Designing an antibody Fv against a CRM domain-containing protein

The target is a CRM domain-containing protein, with the sequence: MSIVLTSAQNRFLRGQAHDLKALLQTGGKGVTPAFVAELEDVLERHELIKVKVAAEDRETRDALIAEIIEHTGCALVQRIGHVAILYRPSKEKRQIVLPRG

The starting design, numbered sequentially along each chain, is: VH: QVHLVQSGSELKKPGASVKVSCKASGYTFGVYIIKWVRQAPGQGLEWMGWINPHLGKSAYAQGFTGRFVFSLDTSVDTAFLEISSLKTEDTGIYYCATTSIVDDNVDDDDGGVALVWGRGTLVTVSS VL: QSVLTQPPSASGTPGQSVNISCSGSSSNIGDDLVYWYQQLPGTAPKLLIYRDDKRPSGVPDRFSGSKSDTSASLAISGLRSEDEADYYCATKVESEGVTLFGGGTKLTVL

Predicted structure:
Amino acid sequence: MSIVLTSAQNRFLRGQAHDLKALLQTGGKGVTPAFVAELEDVLERHELIKVKVAAEDRETRDALIAEIIEHTGCALVQRIGHVAILYRPSKEKRQIVLPRG
Amino acid sequence: QVHLVQSGSELKKPGASVKVSCKASGYTFGVYIIKWVRQAPGQGLEWMGWINPHLGKSAYAQGFTGRFVFSLDTSVDTAFLEISSLKTEDTGIYYCATTSIVDDNVDDDDGGVALVWGRGTLVTVSS
Amino acid sequence: QSVLTQPPSASGTPGQSVNISCSGSSSNIGDDLVYWYQQLPGTAPKLLIYRDDKRPSGVPDRFSGSKSDTSASLAISGLRSEDEADYYCATKVESEGVTLFGGGTKLTVL
Repeated sequence: MSIVLTSAQNRFLRGQAHDLKALLQTGGKGVTPAFVAELEDVLERHELIKVKVAAEDRETRDALIAEIIEHTGCALVQRIGHVAILYRPSKEKRQIVLPRG
Repeated sequence: QVHLVQSGSELKKPGASVKVSCKASGYTFGVYIIKWVRQAPGQGLEWMGWINPHLGKSAYAQGFTGRFVFSLDTSVDTAFLEISSLKTEDTGIYYCATTSIVDDNVDDDDGGVALVWGRGTLVTVSS
Repeated sequence: QSVLTQPPSASGTPGQSVNISCSGSSSNIGDDLVYWYQQLPGTAPKLLIYRDDKRPSGVPDRFSGSKSDTSASLAISGLRSEDEADYYCATKVESEGVTLFGGGTKLTVL
């Protein structure tokens, strides 16, 4: 079950992500088990990340993002071109404090 | 709406230091990242980098990784730019800016954000 | 090297139209959103266009933006003397988290 963000939380996270550099990129084989394993680690360490989604069209891009969400339970904060902004609170060490509402 | 108030003009000699302030109001200080932009006399806008009040993290653009330091005082919602060992080529207007959401709807390809600028601080370095 | 190129100057007479170009590449304008800022003499830049072609509240509809491939254009119709300013295009390169500014165009209204 993926995380559901309020409008205020989404706006906050978009502001926080604005200047981040993408930490990961999907390869030619898409959302592989190896990619998911690395993504799990990066989400746990950073909570809010950018991922570059290598795809030829929007339908393929959106399908890859849906796979990412299904495998990780993360929230999709925003899509900008080929970049997906993803959020999942750390189980071990929370860094980001979301606004209420 | 967010409003950024910058400190007044500075006149300095080479070798001195300067500290420019940028106070945010009308918005929660930790919501958006504070960015710094330089404009030398008669020149265009030059991205310097940013500081995140929520996480206390910062990043500097190439060319600004030495004598330029961003800092925060979250108790008064203020970001600072400090420039040490001032050179005459540091003369210019220093703007702070922050990201503001101009569009509440999230779309696949919509950025929905833009910069809101402070009025700038003129720093003049001359011997 | 990622560079946004603008003509250094443009001019027109009151009532005319002018276009200000912004040339980039597939790695910036081609993949990312374009913004335009107006800088009136002695003032800070002000947002004019966001997301390629959107106007924020308070910006007259005589200002319009467009984008094609790796180039963007700001069109100003019905020129007025108060439009005399510097105009900057910008892009946010999302994967790198950096903002690129064009060199600016000084618009003179004669």

All structures here, and all verdicts on whether a change helps or harms binding, are computed rather than measured.

Round 1 makes VH W50K + VL S95E, and next to the starting design, our first reference, the variant is predicted to bind worse. In the reference, VH Trp50 rests against target Asp19, and VL Ser95 shares a backbone hydrogen bond with target Ala22. The variant cannot be placed reliably, so its contacts are unknown. Losing the broad tryptophan ring may be the cost.

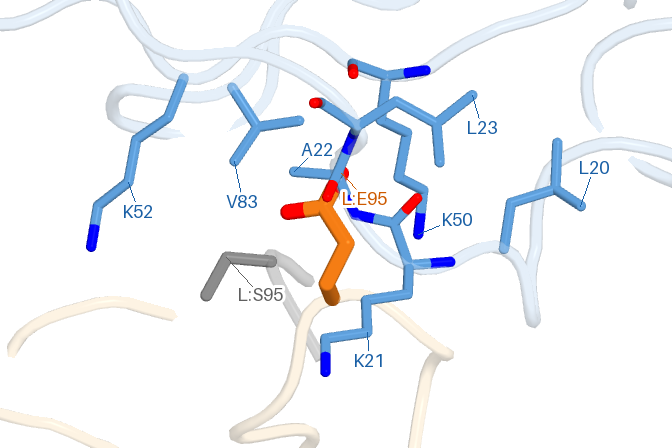
VL S95E, overlaid on the earlier pose near target Lys21, Ala22 and Lys50, with the old side chain gray, the new one orange and target residues blue. Each close-up shows one of several predicted models, with close polar atoms joined by dashes; the discussion ignores those that don't recur across predictions.

Round 2 makes VH L55Q + VL G97L, which the model says greatly weakens the interface. VH Leu55 lies against target Gln95, while VL Gly97 grazes target His18 through Lys21 and Lys50. Again no trustworthy pose emerges. Leucine may crowd a spot that suits glycine, though losing Leu55 could also matter.

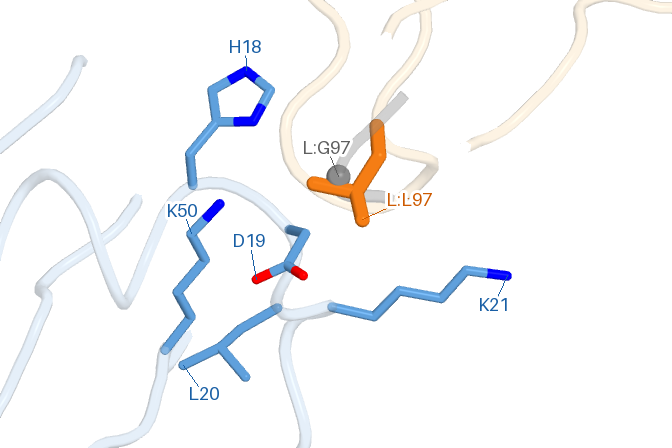
VL G97L beside target His18, Asp19, Leu20, Lys21 and Lys50.

Round 3 makes VH V31F + VH V102S, which in this model appears to improve binding. Phe31 keeps valine's contact with target Phe12 and its backbone hydrogen bond to target Gln16, and also reaches target Pro99. VH Leu55 gains contact with target Ile96, and VH Lys57 bonds to target Gln95. Position 102 has no lasting contact either way, so the larger ring filling a nonpolar patch is the likelier, though unproven, explanation. This variant becomes the reference.

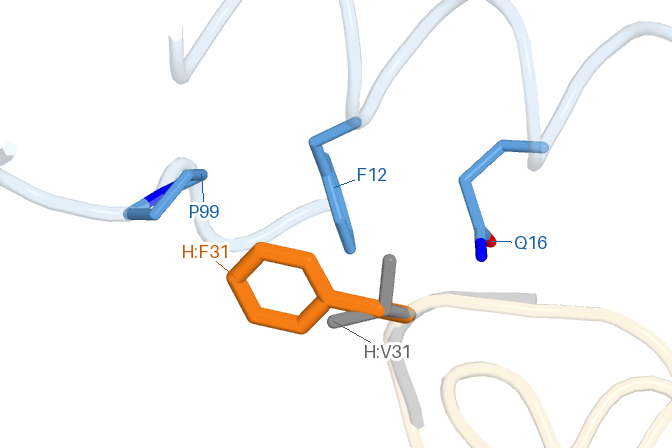
VH V31F with target Phe12, Gln16 and Pro99.

Round 4 swaps VH F31V + VL E94V into the reference, and this impairs predicted binding. Val31 still touches target Phe12 but loses Pro99 and the bond to Gln16. VL Val94 keeps glutamate's packing against target Ile80 and Val83, but cannot form its salt bridge to target Lys50. Either loss could be responsible.

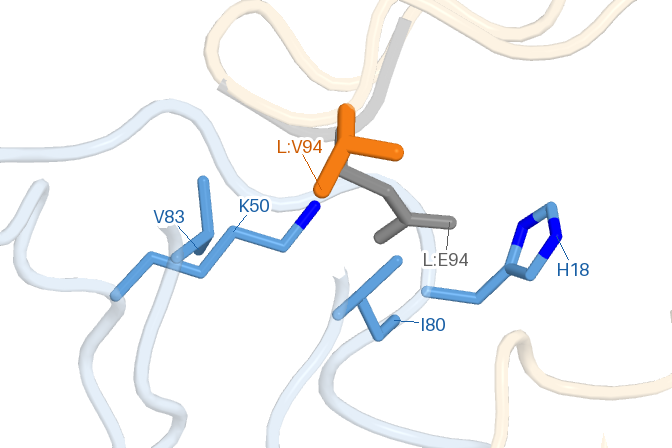
VL E94V with target Lys50, Ile80 and Val83.

Round 5 makes VH S100L + VH V106L, and the computed outcome against the reference is a gain. Position 100 makes no persistent contact before or after. Val106 sits against target Arg14, whereas Leu106 pairs its backbone with that of target Arg79. VH Asp107 gains salt bridges to target Arg61 and Arg79, and the VH Asp103 backbone bonds to Arg14. The changes seem to reposition the acidic CDR-H3 loop among these arginines, and both are carried forward.

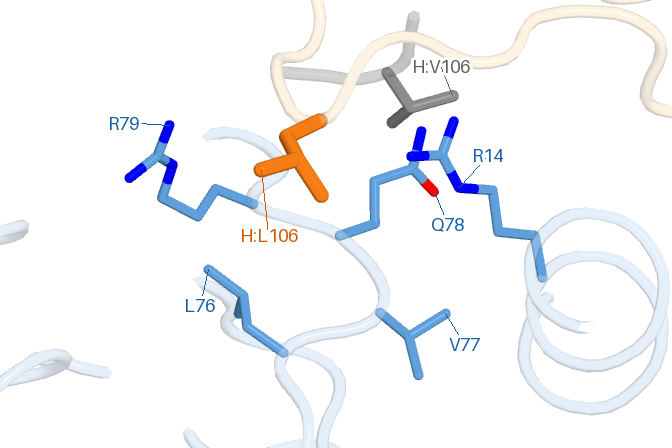
VH V106L near target Arg14, Leu76 and Arg79, with the old binder overlaid on the new pose.

Round 6 makes VH F31R + VL Y35F, and the variant is expected to bind less well than the reference. Arg31 retains the backbone bond to target Gln16, but gives up packing on target Phe12 and Pro99 and brings positive charge near target Arg11. VL position 35 has no stable contact in either form. Lost packing and charge repulsion are plausible causes.

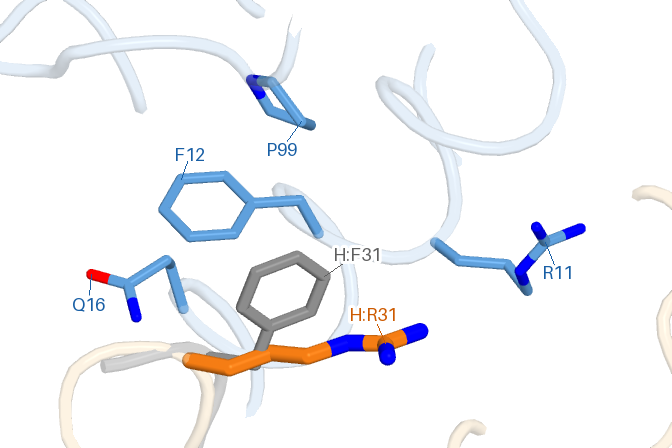
VH F31R with target Arg11, Phe12, Gln16 and Pro99.

Round 7 makes VH L106D + VL K92Y, which the model says weakens the interface. Asp106 loses the backbone pairing with target Arg79. VL Lys92, despite lying near the like charge of target Lys50, packs against target His18 and hydrogen bonds to both its side chain and backbone. Tyr92 abandons His18 for target Asp19 and Leu20. Two anchors go at once, so the blame cannot be divided.

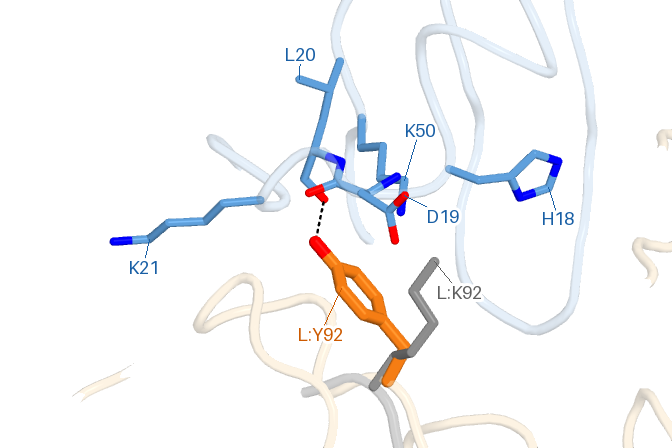
VL K92Y with target His18, Asp19, Leu20 and Lys50.

Round 8 makes VH L106V + VL K92Y, which also appears to leave the modelled binder worse at binding. This time Val106 preserves the pairing with target Arg79 and adds contact with target Leu76, while Tyr92 again leaves target His18. The shared tyrosine is the natural suspect: its new bonds to the backbone of target Asp19 and Leu20 seem a poor exchange.

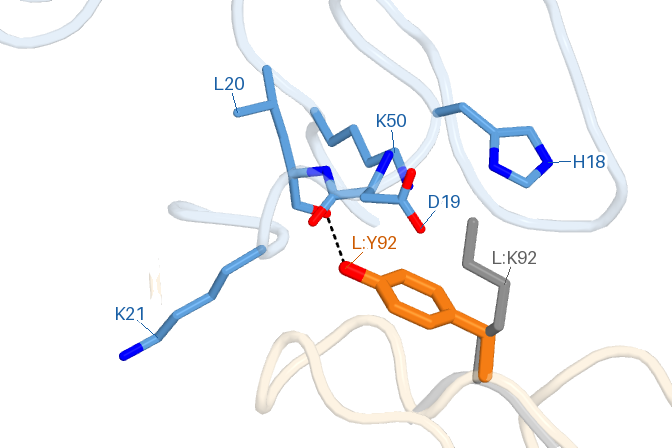
VL K92Y with target His18 through Lys21 and Lys50.

Round 9 swaps in VH F31H + VL D31R, with little effect on predicted binding. VH His31 holds target Phe12 and Gln16 but not Pro99. VL Arg31 loses aspartate's salt bridge to target Lys52 and only brushes that residue. Apparently neither the Pro99 contact nor this bridge is essential. The reference stays.

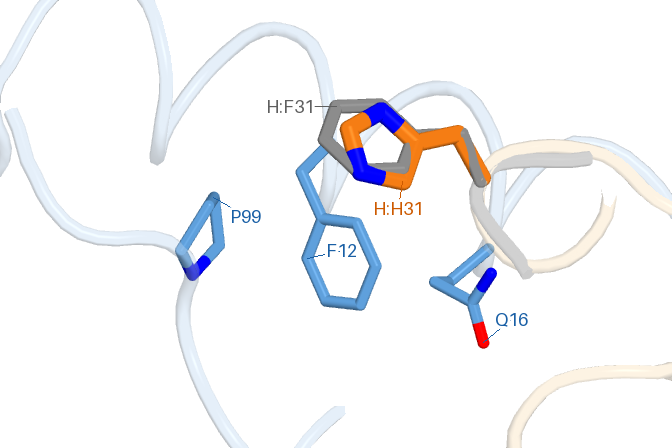
VH F31H with target Phe12, Gln16 and Pro99.

Round 10 makes VH F31L + VL S95K, and the computed outcome is a loss. VH Leu31 keeps the same partners as histidine, target Phe12 and Gln16. VL Lys95, like serine in the reference, only skims target Lys21 and Ala22, now along with Gln25. The contacts do not explain the loss, although leucine's shape or a positive charge near Lys21 may contribute.

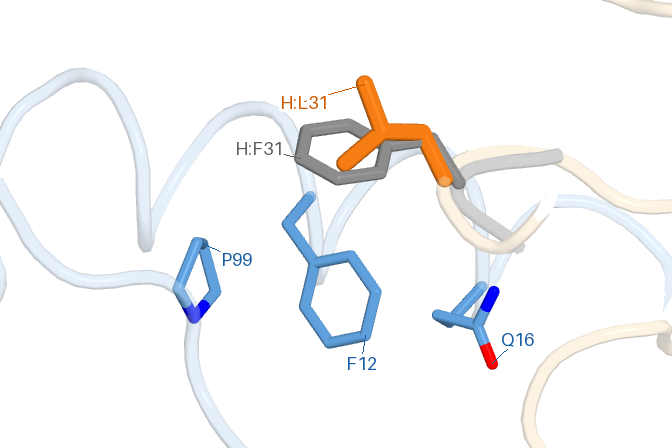
VH F31L with target Phe12, Gln16 and Pro99.

Round 11 makes VL D32Q + VL Y35N, and the variant is predicted to bind worse than the reference. Neutral Gln32 loses the salt bridge to target Lys52, and position 35 still has no regular target partner. CDR-H3 also loses bonds to target Arg11, Arg14 and Arg79. The missing charge may matter, or removing the tyrosine may unsettle that loop indirectly.

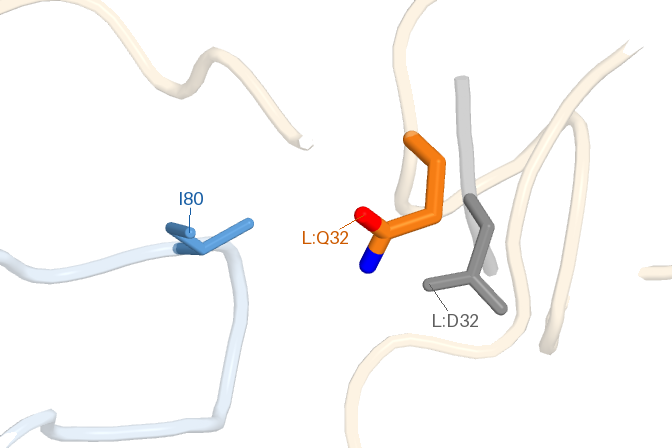
VL D32Q near target Ile80, with the old binder overlaid on the new pose.

Round 12 makes VH D107N + VL D31N, which the model says leaves binding about the same. VH Asn107 surrenders salt bridges to target Arg58, Arg61 and Arg79, and VL Asn31 trades its bridge to target Lys52 for a backbone hydrogen bond. Exposed salt bridges may be worth little because water competes for the charges, and new CDR-H3 contacts with target Arg11 and Arg14 may compensate. The reference is unchanged.

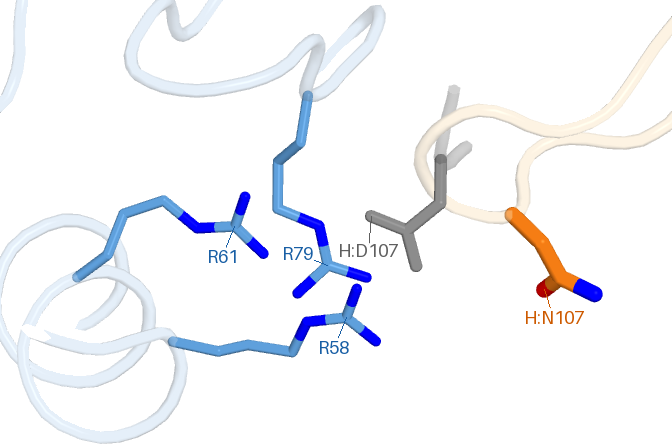
VH D107N with target Arg58, Arg61 and Arg79.

Round 13 makes VH N52I + VH I101T, which in this model appears to leave binding far worse. Isoleucine's side chain cannot replace the hydrogen bond from Asn52 to target Gln16. The smaller Thr101 loses isoleucine's packing against target Arg14 and just grazes Arg11. VH His54 also lets go of target Gln16 and Val97, suggesting that the damage spreads through CDR-H2.

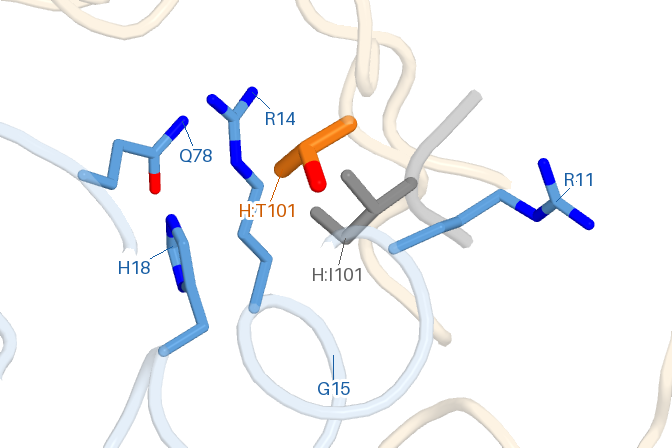
VH I101T with target Arg11, Arg14, Gly15 and His18.

Round 14 swaps in VH F31M + VL S95H, leaving predicted binding essentially unaltered. VH Met31 keeps target Phe12 and Gln16 and touches Arg11 instead of Pro99, while VL His95 remains at the fringe, near target Lys21, Ala22 and Lys52. A flexible nonpolar chain can seemingly stand in for the ring. The reference is retained.

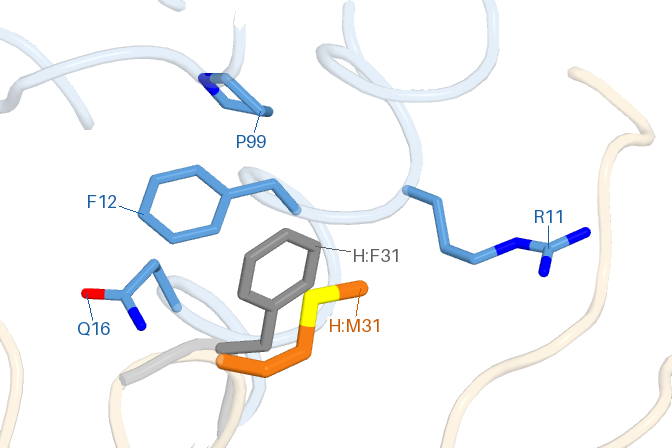
VH F31M with target Arg11, Phe12, Gln16 and Pro99.

Round 15 makes VH D108I + VL L33E, and the computed outcome is a gain. VH Asp108 hardly reaches target Arg79 and Ile80, whereas Ile108 packs against target Leu76 and Gln78 and takes over the backbone pairing with Arg79 from VH Leu106. VH Ile101 gains contacts with target Arg11 and Gly15. VL position 33 stays marginal, near target Ile80. A branched nonpolar residue probably suits this strand, though the changes are not tested separately. Both are kept.

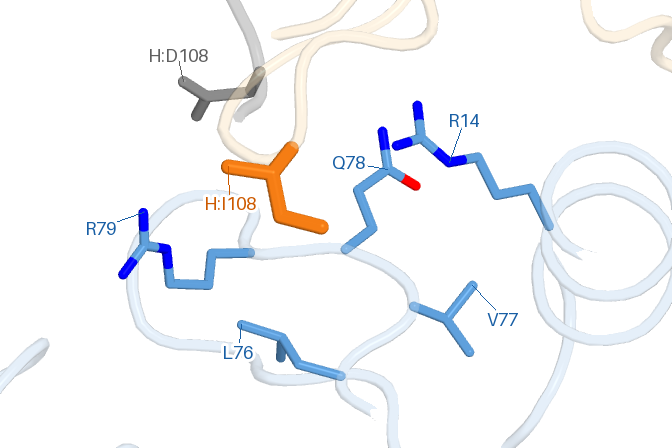
VH D108I near target Leu76, Gln78 and Arg79, with the old binder overlaid on the new pose.

This is the best design overall, predicted to bind far better than the start. It carries VH V31F + S100L + V102S + V106L + D108I and VL L33E, and its sequence is: VH: QVHLVQSGSELKKPGASVKVSCKASGYTFGFYIIKWVRQAPGQGLEWMGWINPHLGKSAYAQGFTGRFVFSLDTSVDTAFLEISSLKTEDTGIYYCATTLISDDNLDIDDGGVALVWGRGTLVTVSS VL: QSVLTQPPSASGTPGQSVNISCSGSSSNIGDDEVYWYQQLPGTAPKLLIYRDDKRPSGVPDRFSGSKSDTSASLAISGLRSEDEADYYCATKVESEGVTLFGGGTKLTVL

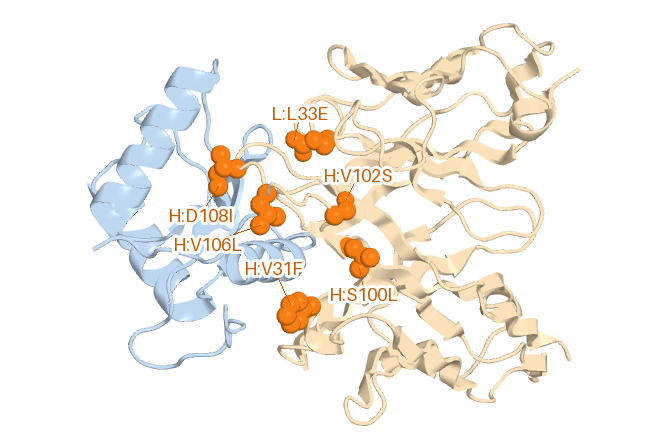
The final complex, with the target pale blue, the binder pale orange and side chains that differ from the start as orange spheres.

Since every change comes paired with another, the lessons are inferences. Along the target helix from Arg11 to His18, the predictions favor a ring or methionine at VH 31 against Phe12, hydrogen bonding from VH Asn52 to Gln16, nonpolar bulk at VH 101 against Arg11 and Arg14, and lysine at VL 92 against His18. They also favor keeping VH Trp50 on target Asp19, VH Leu55 near target Gln95 and Ile96, and a tiny residue at VL 97.

On the target strand from Leu76 to Arg79, the predictions favor backbone pairing with CDR-H3 and nonpolar residues at VH 106 and 108. Acids at VL 32 and 94, facing target Lys52 and Lys50, look worth keeping, whereas those at VL 31 and VH 107 seem dispensable. Avoid arginine at VH 31, tyrosine at VL 92, bulk at VL 97, and above all changes that loosen the hold on target Gln16 and the helix around it.